Scientist: One aspartate stands out on this target, sitting on a strand and held by two arginines of the antibody's heavy chain. The target is an LSM domain-containing protein from Hexamita inflata, and the binder is an Fv.

Target: MKLLSFLQGLKNQRVKIELKSHYVIEGTVSNVDAYMNVFLLNATIFNNGNELQKVDTIAIRGSTIADVQFSDDFNVDLYLSKAYSKEQAKQK

Starting Fv: VH: QVQLVESGAEVKKPGSSVKVSCKASGGIFIAFRISWVRQAPGRGLEWMGRFVILFGTTNYAQNFPGRVTITADKSTSTVYMELRSLTSDDTAVYYCARIANTGELDVWGQGTMVTVSS VL: AIRMTQSPSTLSASVGDRVTITCRASQTIYKDLAWYQQKPGKAPKLLIYDASKLQSGVPSRFSGSGSGTEFTLTISSLQPDDFATYYCQQTFLTSLATFGQGTRLEIK

Predicted structure:
Amino acid sequence: MKLLSFLQGLKNQRVKIELKSHYVIEGTVSNVDAYMNVFLLNATIFNNGNELQKVDTIAIRGSTIADVQFSDDFNVDLYLSKAYSKEQAKQK
Amino acid sequence: QVQLVESGAEVKKPGSSVKVSCKASGGIFIAFRISWVRQAPGRGLEWMGRFVILFGTTNYAQNFPGRVTITADKSTSTVYMELRSLTSDDTAVYYCARIANTGELDVWGQGTMVTVSS
Amino acid sequence: AIRMTQSPSTLSASVGDRVTITCRASQTIYKDLAWYQQKPGKAPKLLIYDASKLQSGVPSRFSGSGSGTEFTLTISSLQPDDFATYYCQQTFLTSLATFGQGTRLEIK
């Protein structure tokens, strides 16, 4: 599964993004462009658990992302299973 | 239905390395996030590091400076943890565990006993 | 790093007692805390996540509460099967995860 396709399917999901720099940014995915920039709305920026600021919008370069966490009500396993199956069908 | 199966117990000499395997099944391997946690006899849980397979990223606990490497082999759905420069203080049970969506460790391997003695 | 401190280190109680174990974080972790039960010779078992959410298959006598820096695990009516060591873990920053030192629950 390509990372870009995974990220693009997260549109409108509330996510917690952990950066390779250990910053955490929590917000709602509004868009993911072809260059893997992830745009969040209503975002809160954290460092070492401390809230630094809230912003209306922020763009995150995909190459800086270490992990993405989801809210409890998002069925991430089902989402990933569907995305993985769809990608495998294209390659057959 | 997600299962993590670790490699068998090992006995090692001081100064050597150990590489423990963790084979994942019952899910989509590229979507797994794996932590390694160890426990010395009679002691508490000690986090060692994690590997996020989808992003290819790793993070290591600072109390193992330069001694831990975590890798993955997608062809065998297996995550490995290598601990180098072993001492008797590294005698412990080594667990792999899946990091759930919300960050908790919801599926654990059975543990691998590593004994370091001369 | 986010340090996690549990209290008490050891707790003795009788079957039927209400038991409370406390976990403190060195800085706010919001509600991002998990509780684990571990019996001798076994891997830890997840009990509670997001401070208060019960993992599937865990008995309803277990509950969790708290936010920010102070969290509790409660067993409403202690059963013989609950003899174990309990650990908390902050789940806010999983790239630098840390556990509490553990609380050994002994049956009187």

Colleague: That is Asp67, numbering sequentially along each chain. I call binder residues heavy or light; all others are the target's. The structures are computed, and every verdict on binding is a prediction rather than a measurement. Each mutant is built on the incumbent, the best design so far, and compared with it.

Scientist: Would ordering heavy F55K with light Y49R give me a better binder?

Colleague: No, a far worse one is predicted. Heavy Phe55, in CDR-H2, lies against Leu3 and the stretch from Ile65 to Val68, while light Tyr49, in the framework, hydrogen-bonds to Asp72. The mutant cannot be placed reliably, so its contacts are unknown. Putting a charge on that largely hydrophobic patch is a plausible cause.

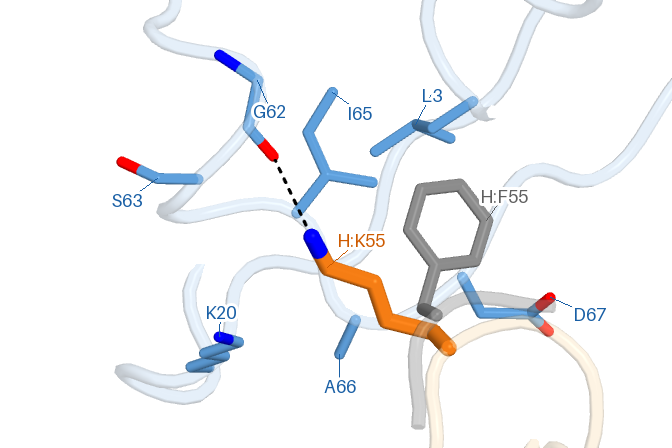
Heavy F55K near target Leu3, Ile65, Ala66 and Asp67, with the old side chain gray, the new one orange and target residues blue. In every panel, a dashed line is a polar contact in that particular model; the text counts only contacts that most of the models share.

Scientist: Characterise the effect of heavy I30L and R33G with light D32E.

Colleague: Very unfavourable: predicted binding suffers badly, again without a trustworthy pose. Heavy Ile30 only grazes Met1, and glutamate keeps the charge that pairs light Asp32 with Lys16. Glycine, however, removes the salt bridge from heavy Arg33 in CDR-H1 to Asp67, making it my main suspect.

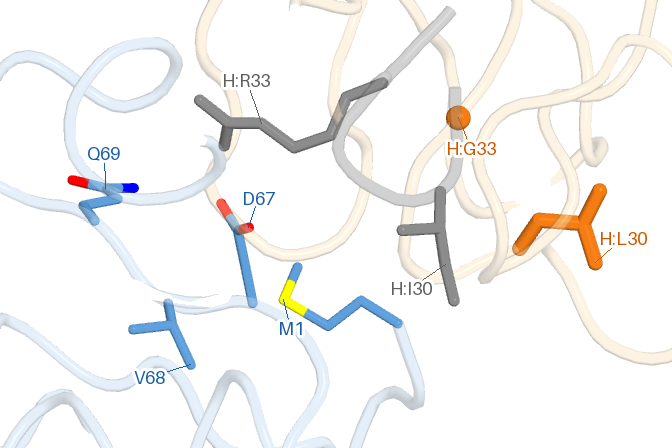
Heavy R33G and I30L with target Met1, Asp67, Val68 and Gln69.

Scientist: Claim: heavy A31S with light D32S beats the incumbent. Agree or disagree?

Colleague: Agree, it is predicted to bind better, and becomes the incumbent. Heavy Ala31 touched Leu80; serine instead hydrogen-bonds to Asp77 on the same helix, and heavy Ile28 gains contact with Asp77 too. Light Ser32 gives up the Lys16 salt bridge. A small hydroxyl seems well suited to Asp77, though the credit belongs to the pair.

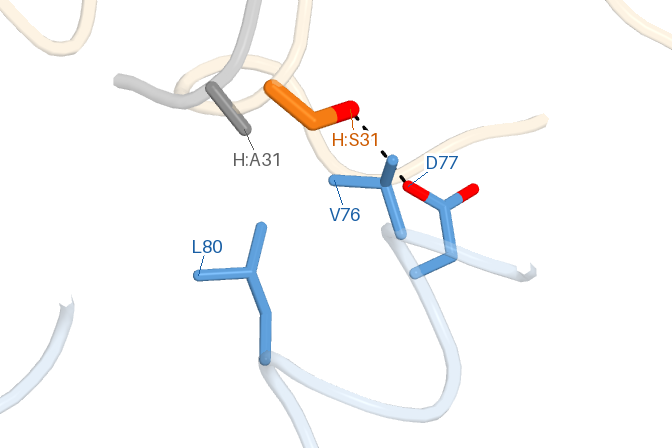
Heavy A31S beside target Val76, Asp77 and Leu80.

Scientist: Is heavy L54F with G103D worse at binding than the new incumbent?

Colleague: Yes, it is predicted to be worse. Heavy Phe54 touches Leu3 and Phe6, as leucine did. In CDR-H3, heavy Asp103 reaches Lys16 and Gln69, where glycine had no stable contact, while light Ser95 loses its hydrogen bond to His22. The new salt bridge may not repay the cost of confining a charge or replacing a flexible glycine.

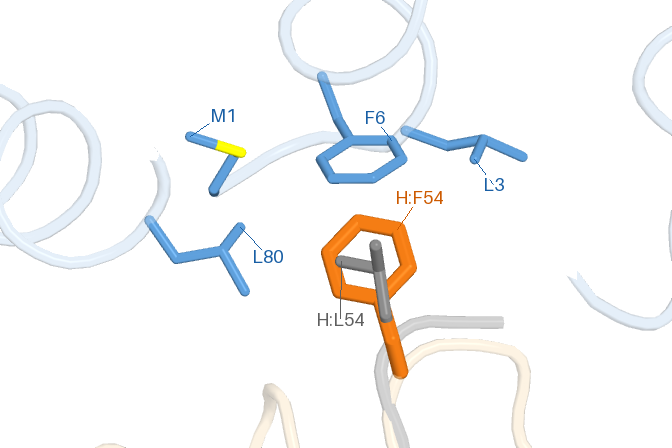
Heavy L54F among target Met1, Leu3, Phe6 and Leu80.

Scientist: I only have budget for improvements. Does heavy S31M with light Y30K qualify?

Colleague: It doesn't; predicted binding goes down. Heavy Met31 trades the Asp77 hydrogen bond for contact with Phe6 and Leu80, and heavy Ile28 slips off Asp77. In CDR-L1, light Lys30 pairs with Glu26 but abandons Phe46, where tyrosine rested. Either exchange could be responsible.

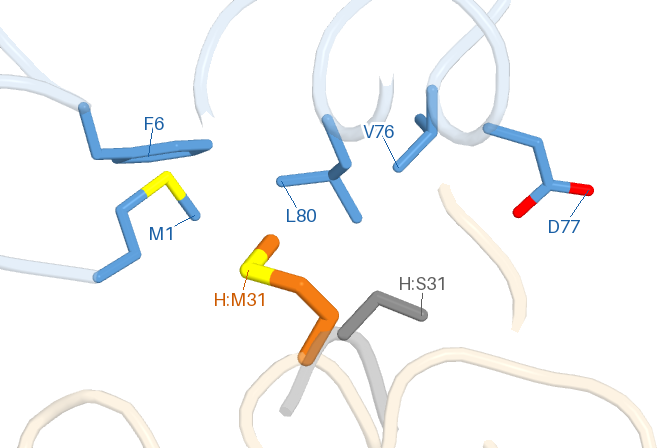
Heavy S31M with target Phe6, Asp77 and Leu80.

Scientist: Tighter or looser after heavy I99F with light L96F?

Colleague: Neither, really, in the model, so the incumbent stays. Heavy position 99 has no lasting target contact with either side chain. Light Phe96, in CDR-L3, loses leucine's contact with His22, which therefore looks dispensable.

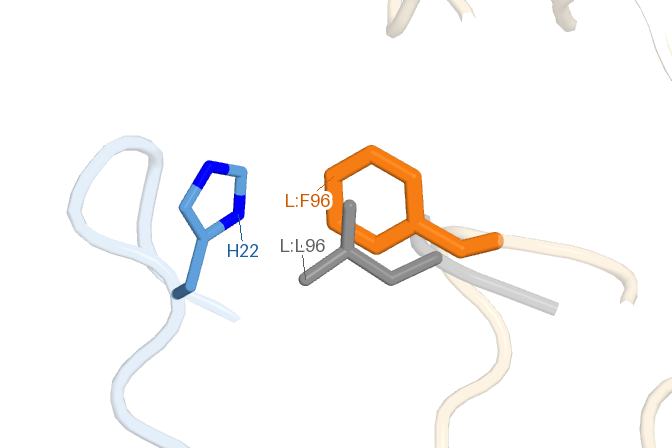
Light L96F near target His22.

Scientist: Would heavy R50K with light Y49L be a better binder to order?

Colleague: No, the prediction is an equivalent one. Heavy Lys50 keeps arginine's salt bridges to Glu18 and Asp67, as a similar charge might. Light Leu49 still touches Asp72 but lacks tyrosine's hydrogen bond, at no evident cost.

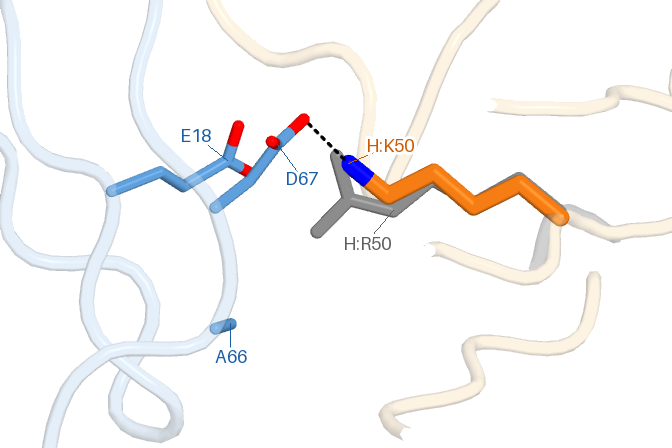
Heavy R50K with target Glu18, Ala66 and Asp67.

Scientist: How would you characterise heavy R33P with light L96G?

Colleague: Unfavourable: modelled binding suffers. Heavy Pro33 hardly reaches Asp67 and cannot form arginine's salt bridge. Light Gly96 loses His22, but so did phenylalanine in a neutral mutant. That points toward heavy position 33, where glycine also accompanied a loss.

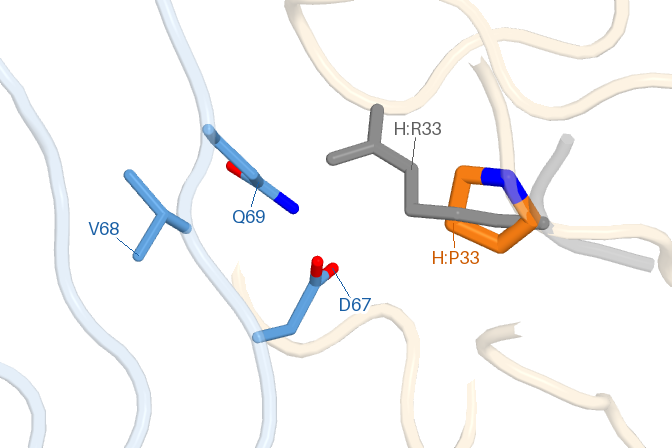
Heavy R33P beside target Asp67, Val68 and Gln69.

Scientist: Suppose I claim that heavy I30V with R50N binds better.

Colleague: I disagree; it is predicted to be about equal. Heavy Val30 has less contact with Leu80 than isoleucine, and heavy Asn50 loses both salt bridges. Light Thr94 gains a hydrogen bond to Asp67, perhaps compensating. The two arginines at Asp67 seem unequal in importance.

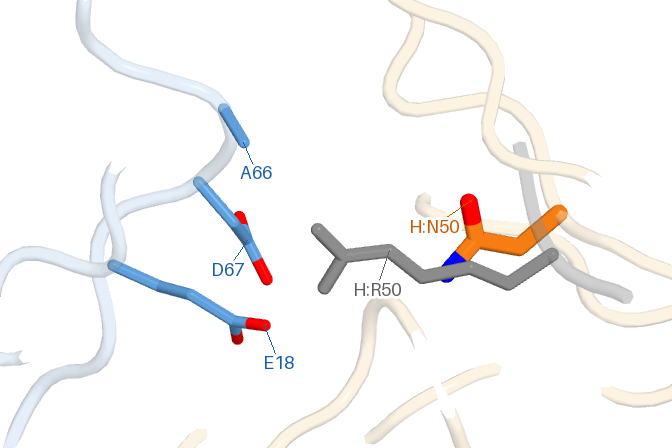
Heavy R50N with target Glu18, Ala66 and Asp67.

Scientist: Is heavy R50L with light L93F worse than the incumbent?

Colleague: No, they come out equivalent in the prediction. Heavy Leu50 also drops both salt bridges, and light Thr94 again finds Asp67. Light Phe93 extends leucine's contact with Asn48 to Val24 and Gly49, without a net benefit for the mutant.

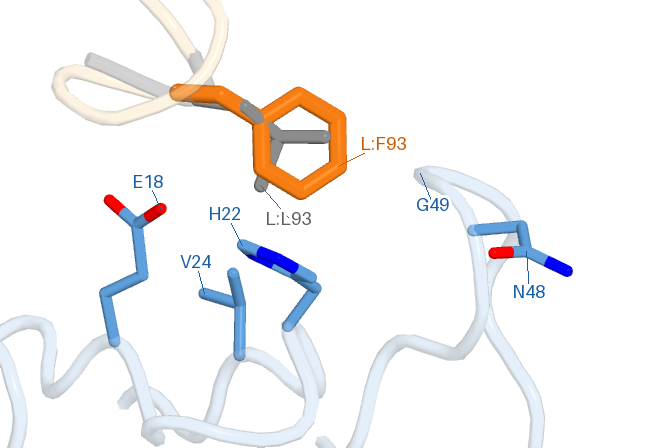
Light L93F near target Val24, Asn48 and Gly49.

Scientist: Does heavy N101T with light S95V earn a place in my budget?

Colleague: No; computed binding falls. Heavy Asn101, in CDR-H3, hydrogen-bonds to the backbone of Ser71 and Phe74. Threonine loses both bonds, though it makes a main-chain bond with Phe70 and touches Val76. Light Val95 merely rests against Glu18 and His22, where serine formed hydrogen bonds. Both sites probably prefer their original polar groups, but I cannot apportion the loss.

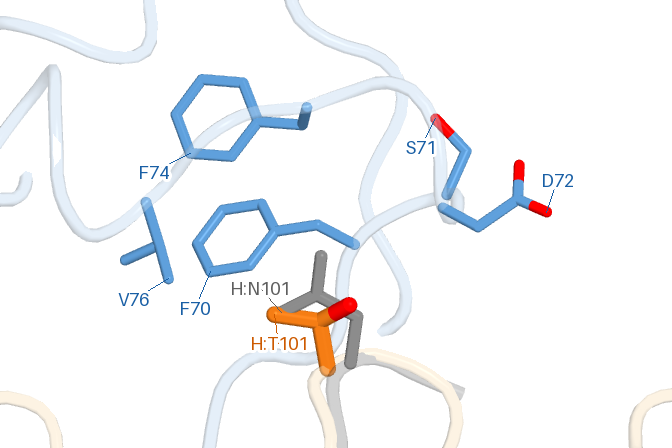
Heavy N101T beside target Phe70, Ser71, Phe74 and Val76.

Scientist: Is binding tighter or looser with light Y49L and L96V?

Colleague: About the same, as modelled. Light Leu49 now has no steady hold on Asp72, and light Val96 leaves His22, while light Thr94 picks up Gln69. Neither lost contact appears essential.

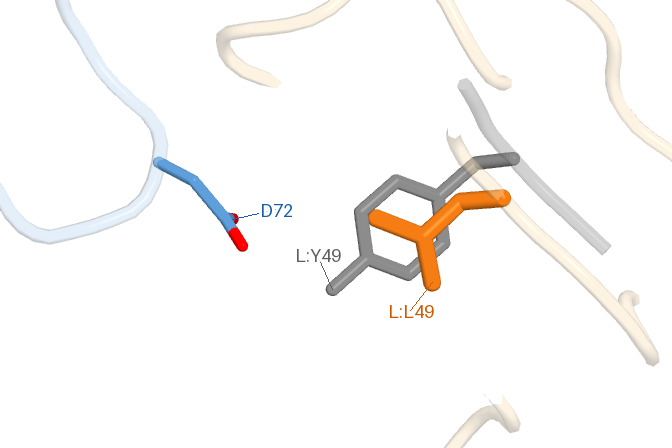
Light Y49L near target Asp72.

Scientist: Should I order heavy F55Y and G103D with light Y30R for better binding?

Colleague: No, expect a far worse binder. Heavy Tyr55 keeps Leu3, Ile65 and Val68 but loses phenylalanine's contacts with Leu7, Ala66 and Asp67. Heavy Asp103 again pairs with Lys16, yet sits close to the like-charged Asp67. Light Arg30 keeps Phe46 and bridges to Glu26, while heavy Arg50 loses Glu18. A hydroxyl on the hydrophobic patch and repulsion between aspartates may both hurt.

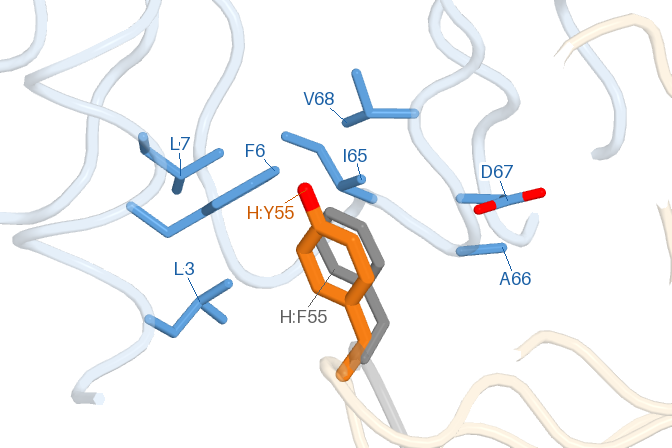
Heavy F55Y with target Leu3, Leu7, Ile65 and Val68.

Scientist: Describe the effect of heavy G27A with I30L.

Colleague: Neutral: predicted binding is unaltered. Heavy Ala27 only brushes Asp77, as glycine did, and heavy Leu30 has less contact with Leu80 than isoleucine. This edge of CDR-H1 seems tolerant, which makes I30L an unlikely cause of the earlier collapse alongside R33G.

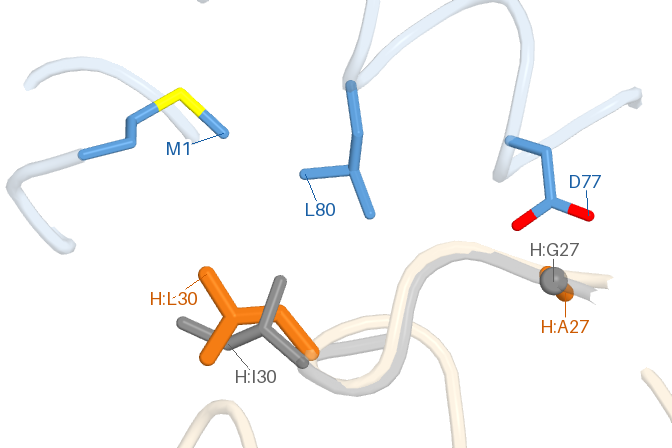
Heavy I30L and G27A near target Met1, Asp77 and Leu80.

Scientist: Heavy S31R with light Q27T and S32Q improves on the incumbent. Agree?

Colleague: Disagree; it is predicted to bind worse. Heavy Arg31 forms a salt bridge with Asp77 and touches Val76 and Leu80. Light Thr27 moves its hydrogen bond from Asn48 to Asn50, and light Gln32 bonds to Lys16 and Gln69. Despite these additions, heavy Ile28 loses Asp77 and heavy Asn101 loses Phe74. The long arginine may be displacing its neighbours.

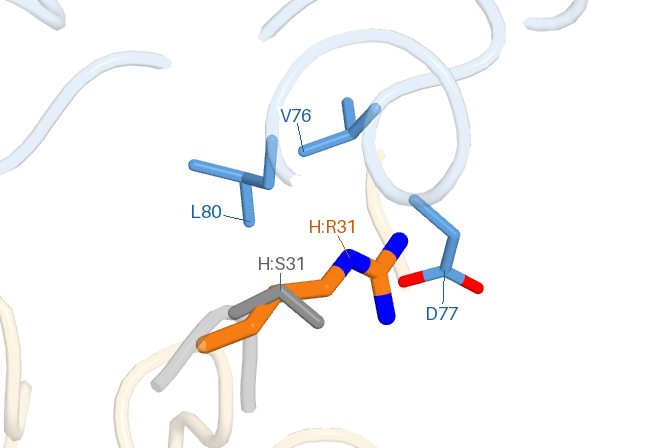
Heavy S31R against target Val76, Asp77 and Leu80.

Scientist: Is heavy S31L and F55Y with light T91N a worse binder?

Colleague: Yes, far worse by prediction. Heavy Leu31 swaps the Asp77 hydrogen bond for Met1, Phe6 and Leu80, again costing heavy Ile28 its Asp77 contact. Light position 91 goes from skimming Gln69 to skimming Lys16. Heavy Tyr55 loses only Leu7, so contacts hardly explain the size of the drop. Still, both tyrosine mutants fare very badly, suggesting that the hydroxyl is unwelcome.

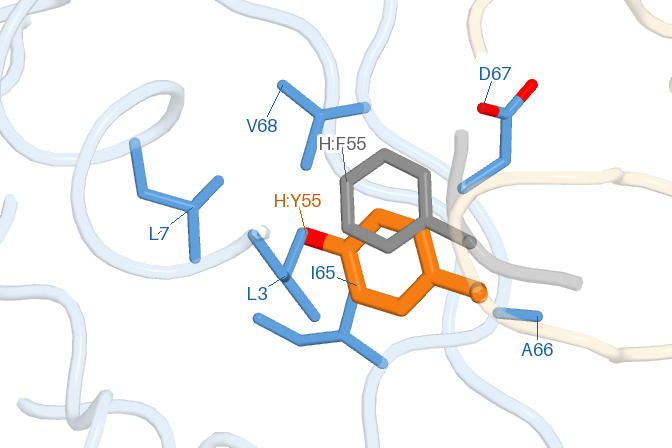
Heavy F55Y near target Leu3, Leu7 and Ile65 through Val68.

Scientist: On my improvements-only budget, do heavy G27V and S31K with light L96I qualify?

Colleague: They don't; expected binding drops. Heavy Val27 drifts from Asp77, and light Ile96 keeps His22. Heavy Lys31 bridges to Asp77 and touches Leu80, but heavy Ile28 loses Asp77 and heavy Asn101 loses its bond to Ser71. Methionine, arginine, leucine and lysine at heavy position 31 all accompany losses, so size probably matters more than charge.

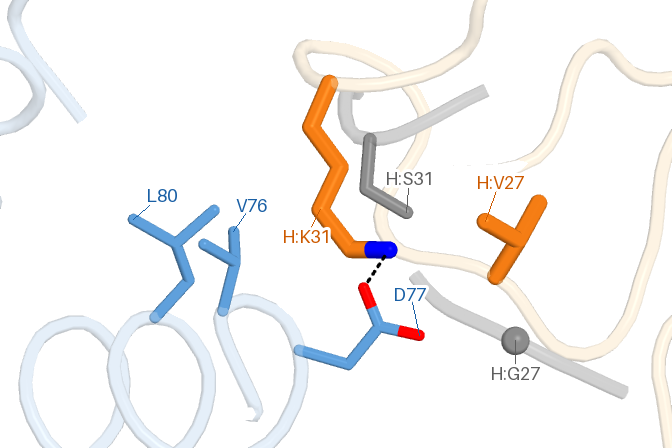
Heavy S31K and G27V beside target Val76, Asp77 and Leu80.

Scientist: Tighter or looser with heavy R33K and E104R plus light A97M?

Colleague: Tighter, by prediction, so this mutant becomes the incumbent. Heavy Lys33 keeps the Asp67 salt bridge and adds a hydrogen bond to the Val68 backbone. Heavy Arg104 pairs with Asp72, where glutamate made no stable contact. Heavy Thr102 and Gly103 gain backbone hydrogen bonds to Phe70 and Gln69, while light position 97 stays off the target. Reversing a charge near an acidic loop plausibly helps, but no substitution is isolated.

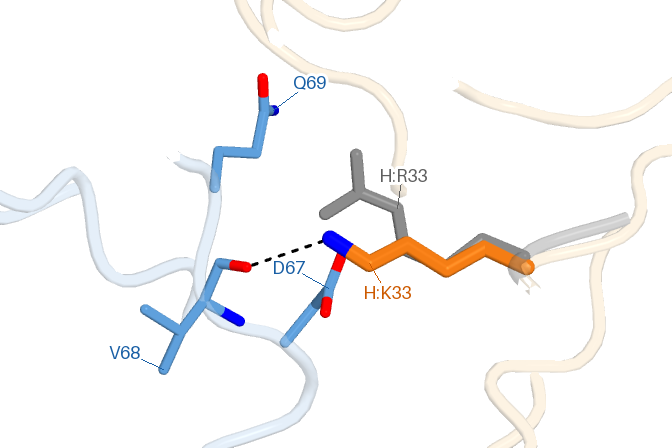
Heavy R33K with target Asp67, Val68 and Gln69.

Scientist: Which design is best overall?

Colleague: That one, predicted to bind far better than the start, with a confidently modelled interface. It carries heavy A31S, R33K and E104R, and light D32S and A97M.

Final Fv: VH: QVQLVESGAEVKKPGSSVKVSCKASGGIFISFKISWVRQAPGRGLEWMGRFVILFGTTNYAQNFPGRVTITADKSTSTVYMELRSLTSDDTAVYYCARIANTGRLDVWGQGTMVTVSS VL: AIRMTQSPSTLSASVGDRVTITCRASQTIYKSLAWYQQKPGKAPKLLIYDASKLQSGVPSRFSGSGSGTEFTLTISSLQPDDFATYYCQQTFLTSLMTFGQGTRLEIK

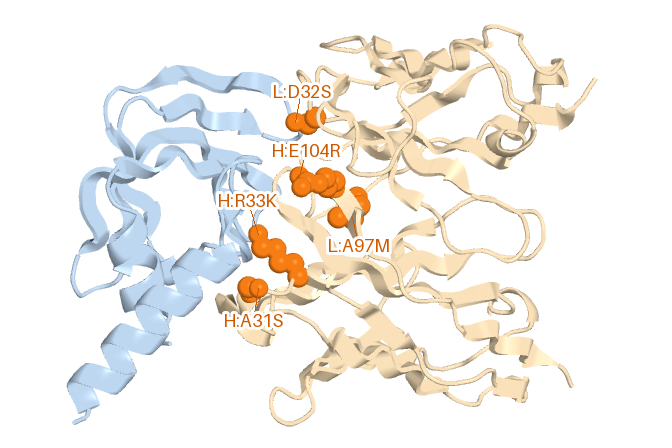
The final complex, with the target pale blue, the binder pale orange and side chains that differ from the start as orange spheres.

Scientist: So what does this target want?

Colleague: With the caveat that substitutions come in groups, the predictions favour phenylalanine at heavy 55 against Leu3, Ile65 and Val68, a positive side chain at heavy 33 for Asp67, and a small hydrogen-bond donor at heavy 31 for Asp77. They also favour heavy Asn101 along the Ser71 loop, a positive charge at heavy 104 for Asp72, light Tyr30 on Phe46, and light Ser95 near Glu18 and His22. Heavy 30 and 50 and light 49 and 96 look more forgiving. They argue against lysine or tyrosine at heavy 55, bulk at heavy 31, glycine or proline at heavy 33, and aspartate at heavy 103, even when those substitutions bring new contacts.